# Mutational analysis of a minibinder against a pathogenicity island protein

The target was a pathogenicity island protein from Eubacteriales.

Target sequence: MQQQFNKEEVKRAILAYISKNNYVSYAELEWFFTEKQIPFKGDLDVLSGKCEHVVFWCGWSKEIFDVFGELIKEGKIHREPTQLLTYLIDGKTLDMPLVKRFWQYKTDHWLPTVFCIGPEED

Starting binder sequence: DPRIQRGKDPDTLITEIDPNEPPRYLSVQNPREGGEEGMRILRMFMEMFRLFASPAGLAFLIAAVRARYDDEVAERYIQRLRRALRRLLQ

Modelled complex:
């Protein structure tokens, strides 16, 4: 039986994990959620709001994506691009073309990312 | 499209999956869920990675990473390798 979703508890667990390990992929988070019995699967994808058809990850629930969105908005974590090798080591990938250049894509392309502690530096 | 929502982070969009679209996800635990070529590459990489699931194997991978990358980048990959191998051995 799956553990019930407690948003604040999950939010703290995610932040603690990223704070300890840094550079945490979506794939690594799936293993973490499975280990902690945190429900995460759903029917939603998360994409860049800046570049059309740039996909970050697929197949999570709104509740889980919202937690990450809140942590990012609060400046506690941010995304950074990474290499495919990161996800190969972590044992999960998306099956779609990779983002290679900054331009407007016409079809979905995956940009591998990791979460890092703190706000995005600019 | 009404299936697209702005995420809580202003730089993201959340979209609903079309139930008629094929799965776009690959995992070493569920090899039949992705495209055949993508799964072949991931499986080959993970099989090679499993061959190094030992103290000696990890030491070899750490040495290879340190030879390829500067200290900061190497430490990131080394920490990831340690975590990944522990998951495989559980």
């Amino acid at each position: 039986m799956q553990q019930q979703f407690n948003k604040e508890e999950v939010k703290r667990a995610i932040l603690a994990y990223i704070s300890k390990n840094n550079y945490v992929s979506y794939a690594e988070l799936e293993w973490f959620f499975t280990e902690k019995q945190i429900p995460f699967k759903g029917d939603l994808d998360v994409l860049s709001g800046k570049c059309e058809h740039v996909v970050f990850w697929c197949g999570w629930s709104k509740e889980i994506f919202d937690v990450f969105g809140e942590l990012i908005k609060e400046g506690k974590i941010h995304r950074e691009p990474t290499q495919l090798l990161t996800y190969l080591i972590d044992g999960k990938t998306l099956d779609m073309p990779l983002v290679k250049r900054f331009w407007q894509y016409k079809t979905d392309h995956w940009l591998p990312t990791v979460f890092c502690i703190g706000p995005e530096e600019d | 499209d009404p299936r697209i929502q702005r995420g809580k982070d202003p730089d993201t969009l959340i979209t609903e999956i079309d139930p008629n679209e094929p799965p776009r996800y690959l995992s070493v635990q569920n090899p039949r869920e992705g495209g055949e070529e993508g799964m072949r590459i991931l499986r080959m990489f993970m099989e090679m990675f499993r061959l190094f699931a030992s103290p000696a194997g990890l030491a070899f991978l750490i040495a290879a990473v340190r030879a390829r990358y500067d200290d900061e980048v190497a430490e990131r990959y080394i920490q990831r390798l340690r975590r990944a191998l522990r998951r495989l051995l559980q």

All structures and outcomes described here were predicted computationally, and none was measured.

(1) R76F, in helix 3 of the binder, weakened predicted binding relative to the starting design. Phenylalanine still lay against target Tyr23 but lacked the arginine's hydrogen bond to it. Binder Tyr77 also lost its hydrogen bond to target Gln83, and binder Arg80 its packing against target Asp90. The starting design remained the current lead.

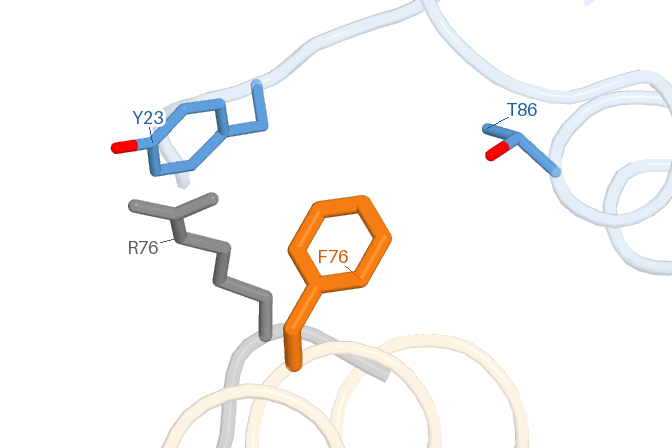
R76F beside target Tyr23 and Thr86, with the old side chain in gray, the new one in orange and target residues in blue. Dashes in these pictures mark polar contacts in a single prediction; the text goes by what most predictions agree on, which may be fewer bonds.

(2) R76M left predicted binding about the same. Like the phenylalanine mutant, it kept contact with target Tyr23 and lost both hydrogen bonds, so those bonds appeared dispensable. Flexible methionine may have fitted this site better than a rigid ring, and it left the packing of binder Arg80 intact.

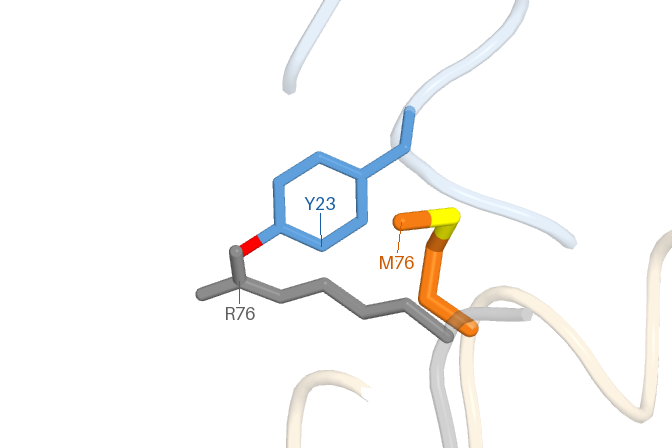
R76M beside target Tyr23.

(3) With K8Y, in a binder loop, predicted binding was essentially unchanged. Lysine had rested on Asp66, Gly69 and Glu70 of a target helix. Tyrosine retained the latter two contacts, and its ring found no new partner.

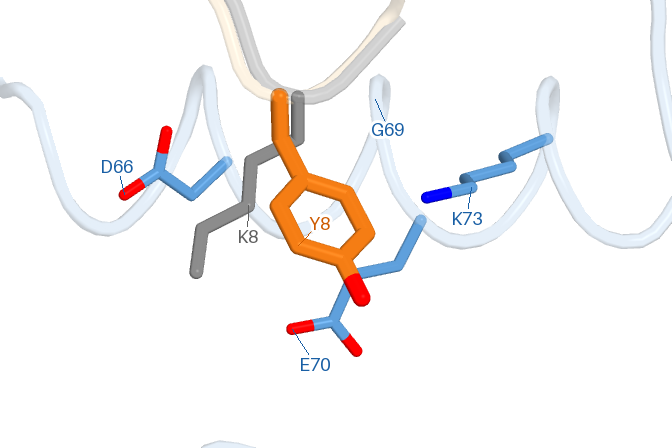
K8Y with target Asp66, Gly69, Glu70 and Lys73.

(4) The helix 1 mutation F45K gave weaker predicted binding. Phenylalanine had packed against target Leu85, Leu88 and Ile89, whereas lysine made no lasting contact, probably because a charged group suited this hydrophobic patch poorly. Binder Asp11 also came near the similarly charged target Glu120.

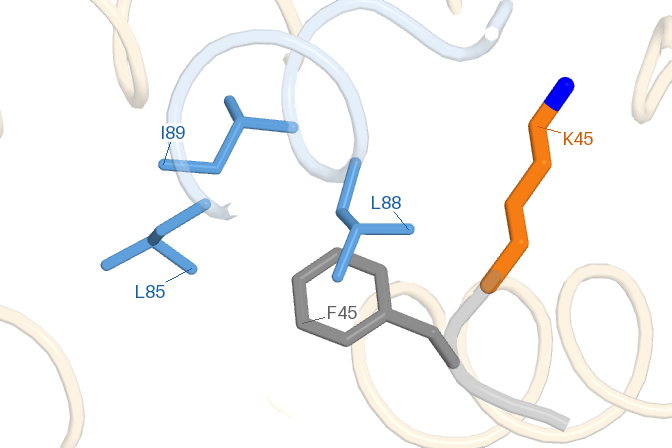
F45K with target Leu85, Leu88 and Ile89.

(5) K8S made no appreciable difference to predicted binding. Serine hydrogen-bonded to target Asp66 and still touched Gly69, but gave up Glu70, suggesting that this loop position tolerated very different side chains. Binder Asp11 again approached target Glu120, here without evident cost.

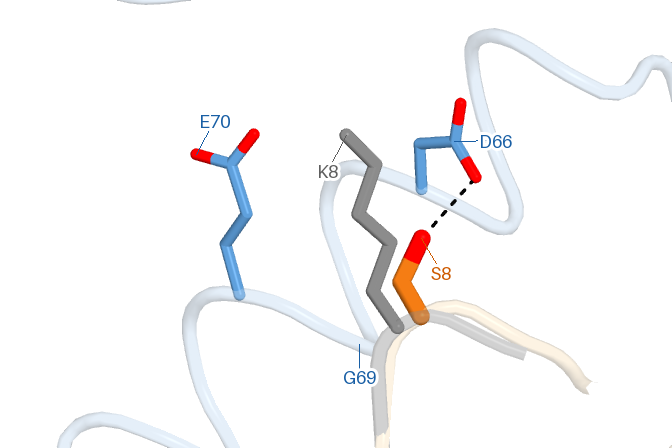
K8S with target Asp66, Gly69 and Glu70.

(6) Predicted binding was weaker for K8A+L42Y. Alanine stayed against target Gly69 and Glu70, but in helix 1, tyrosine did not maintain the leucine's contacts with target Leu88 and Gly91. The tolerance of position 8 made L42Y the likelier cause, although neither mutation was tested alone.

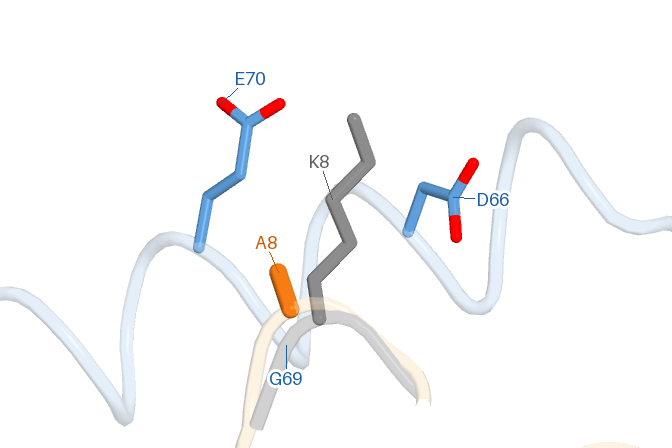
K8A with target Asp66, Gly69 and Glu70.

(7) T15M, in binder strand 2, was level with the current lead in predicted binding. Methionine reproduced the threonine's backbone hydrogen bond with target Asp45 and its packing against Leu47. The longer nonpolar side chain added no contact to this pairing of strands.

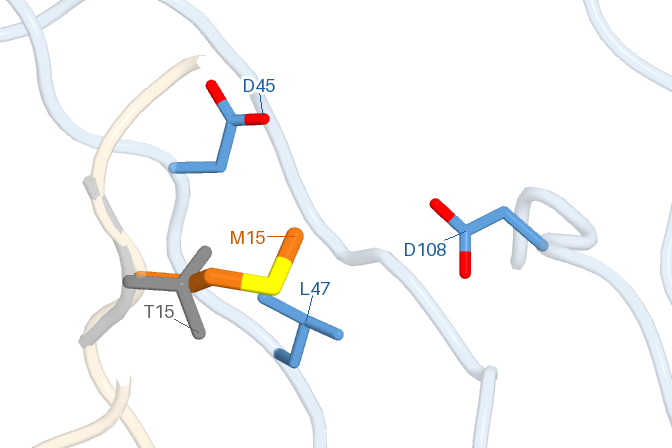
T15M with target Asp45, Leu47 and Asp108.

(8) T15R strengthened predicted binding. Arginine preserved the same backbone bond and packing while adding salt bridges to target Asp45 and Asp108. Since methionine had offered length without benefit, the gain probably came from placing a positive charge by these two carboxylates. This mutant became the current lead.

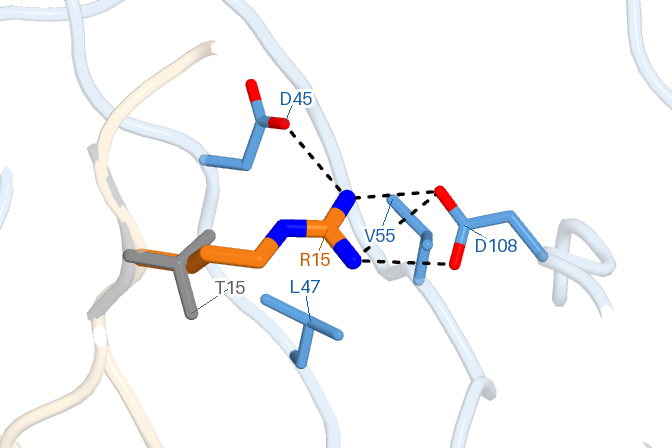
T15R with target Asp45, Leu47, Val55 and Asp108.

(9) R87E, in helix 3, made predicted binding much weaker. Arginine had lain against target Trp31 and formed a salt bridge with Asp90. Glutamate held neither contact and was plausibly repelled by the acidic surface. Elsewhere, binder Arg76 shifted from target Tyr23 to Asn21, and binder Phe45 parted from target Ile89.

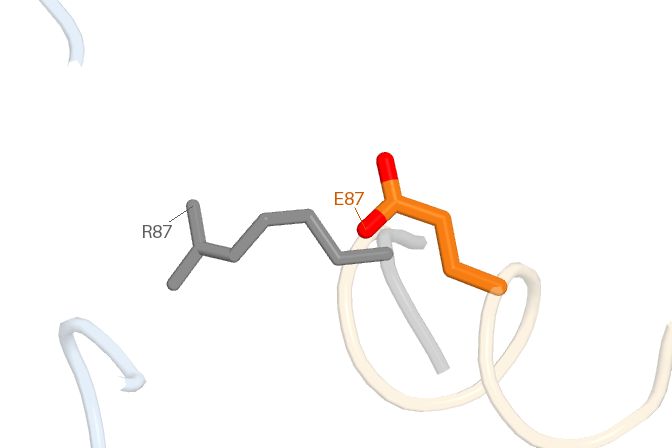
R87E, with the previous binder superimposed on the new pose.

(10) The loop mutation D11N had little effect on predicted binding. Asparagine kept the backbone hydrogen bond with target Gly49, but lost the aspartate's salt bridge and packing with Lys50. It also removed a negative charge near target Glu120, so the changes may have offset one another.

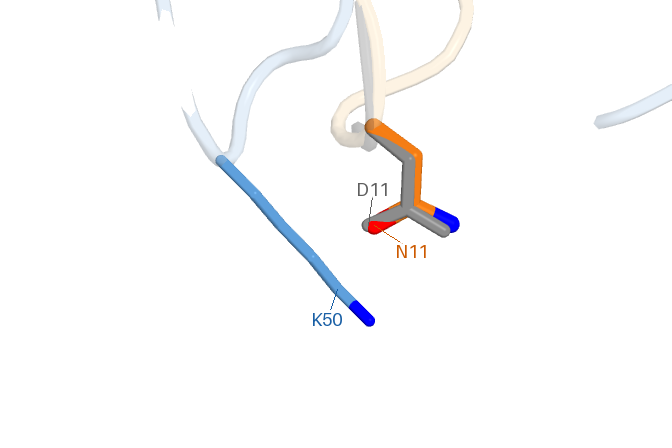
D11N beside target Lys50.

(11) Y77D, in helix 3, led to weaker predicted binding. Tyrosine had hydrogen-bonded to target Gln83 and covered Leu85 and Ile89, whereas aspartate only grazed this surface. The Gln83 bond had been expendable in R76M, so replacing a ring with a charge beside hydrophobic residues seemed the likelier problem. Binder Arg80 also lost its salt bridge to target Glu28.

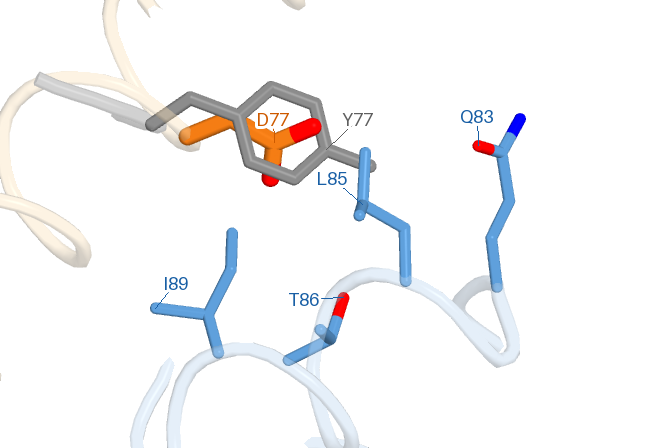
Y77D with target Gln83, Leu85, Thr86 and Ile89.

(12) For A84I+R87P, both in helix 3, predicted binding was far weaker. Alanine had sat against target Ile89, but isoleucine only brushed Ile89 and Asp90. Proline lost the arginine's contacts with target Trp31 and Asp90 and, lacking a backbone amide hydrogen, may have disturbed the helix. The result resembled that of R87E, though the two mutations' effects could not be separated.

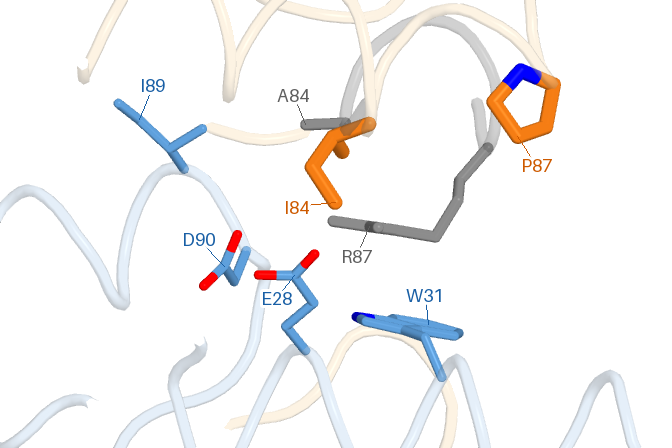
A84I+R87P with target Glu28, Trp31, Ile89 and Asp90.

(13) R80A, also in helix 3, greatly weakened predicted binding. Arginine had hydrogen-bonded to the backbone of target Tyr23, formed salt bridges with Glu28 and Asp90, and packed against Thr86, Ile89 and Asp90. With alanine, the binder could not be placed reliably on the target, suggesting that this network anchored it.

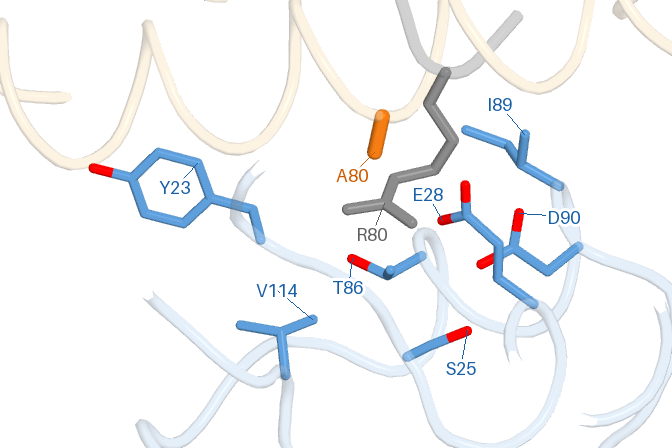
R80A with target Tyr23, Glu28, Thr86, Ile89, Asp90 and their neighbours.

(14) The R80M mutant showed much weaker predicted binding. Methionine made only glancing contact with target Tyr23 and Ile89 and replaced none of the polar interactions. It had substituted adequately for binder Arg76, but position 80 appeared to need the charged, hydrogen-bonding guanidinium group as well as length.

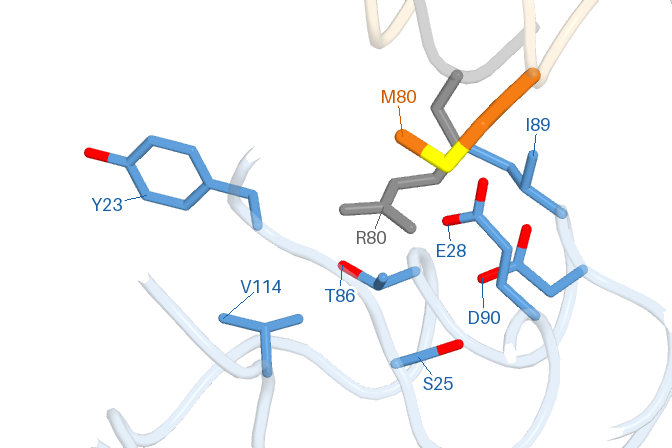
R80M with target Tyr23, Glu28, Thr86, Ile89, Asp90 and their neighbours.

(15) Y25V+A84R produced stronger predicted binding. In strand 3, tyrosine had hydrogen-bonded to target Glu30 and touched Trp57 and Leu94, while valine, a residue well suited to strands, settled against Trp57, Cys58 and Lys92. In helix 3, arginine kept the alanine's contact with target Ile89, hydrogen-bonded to its backbone and reached Asp90. Binder Arg87 meanwhile exchanged its salt bridge to target Asp90 for one to Glu35 and gained a hydrogen bond to Tyr17. Neither mutation could be credited separately, and both joined T15R in the current lead.

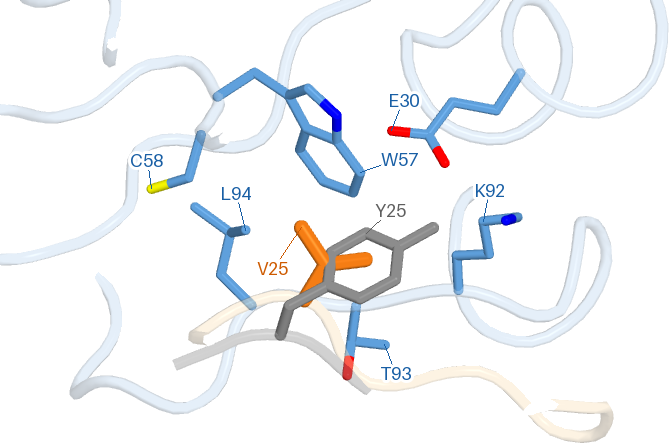
Y25V with target Glu30, Trp57, Cys58, Lys92, Thr93 and Leu94.

(16) With F45A, in helix 1, predicted binding became much stronger. Alanine touched only target Leu88, giving up the ring's contacts with Leu85 and Ile89, so the local contacts did not explain the gain. Elsewhere, binder Lys8 gained a salt bridge to target Glu70, and binder Val28 packed against target Gly91. A small nonpolar residue may have let the binder settle more favorably, without the charge that lysine had brought to this patch. The mutation was carried into the current lead.

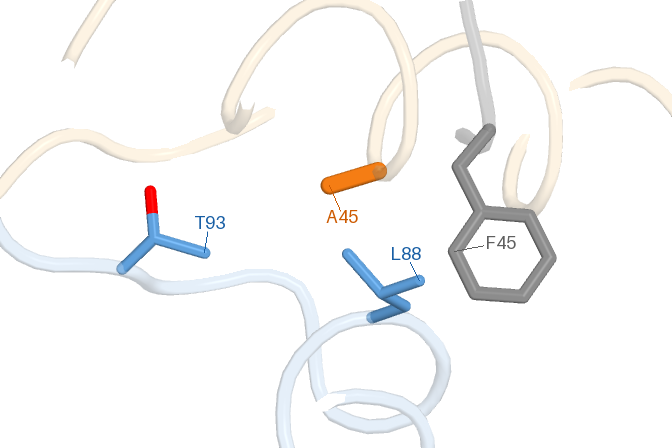
F45A with target Leu88 and Thr93, the previous binder superimposed on the new pose.

(17) R24L, in the loop before strand 3, made predicted binding far weaker. Arginine had formed salt bridges with target Asp45 and Asp108, packed against Cys58 and Met96, and shared a backbone hydrogen bond with Asp95. Leucine made no persistent contact, and the binder adopted a different pose. The charge pairing had probably helped to orient it.

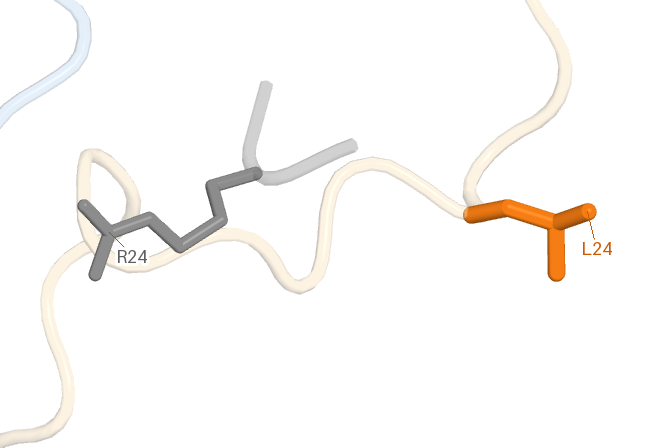
R24L, with the previous binder superimposed on the new pose.

The best design overall was mutant 16, which carried T15R+Y25V+F45A+A84R. Its interface was modelled with confidence, and its predicted binding was much stronger than that of the starting design.

Final binder sequence: DPRIQRGKDPDTLIREIDPNEPPRVLSVQNPREGGEEGMRILRMAMEMFRLFASPAGLAFLIAAVRARYDDEVAERYIQRLRRRLRRLLQ

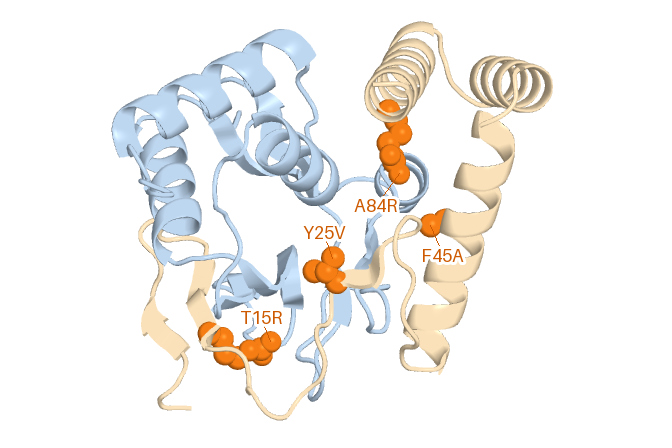
The final complex, with the target in pale blue, the binder in pale orange and side chains that differ from the start as orange spheres.

Taken together, the predictions favored a binder that paired with the target's backbone and presented arginines to its acidic patches. Binder Leu13 and Arg15 made backbone bonds with target Leu47 and Asp45, as did binder Leu26 and Val28 with target Thr93 and Gly91. Binder Arg15 and Arg24 both engaged target Asp45 and Asp108. On helix 3, Arg80 bridged target Glu28 and Asp90, and Arg87 reached target Tyr17, Trp31 and Glu35. Binder Val25 and Arg84 were favored as a pair.

Over the target's hydrophobic Leu85, Leu88 and Ile89, the predictions preferred uncharged side chains, with tyrosine at binder position 77 and a small alanine at position 45. Binder positions 8 and 11 tolerated the single mutations tried, and position 76 accepted a long, flexible residue. The changes to avoid, according to these models, were removing the binder's arginines at 24, 80 or 87, introducing charge at 45 or 77, and placing an aromatic ring at 76 or possibly at 42.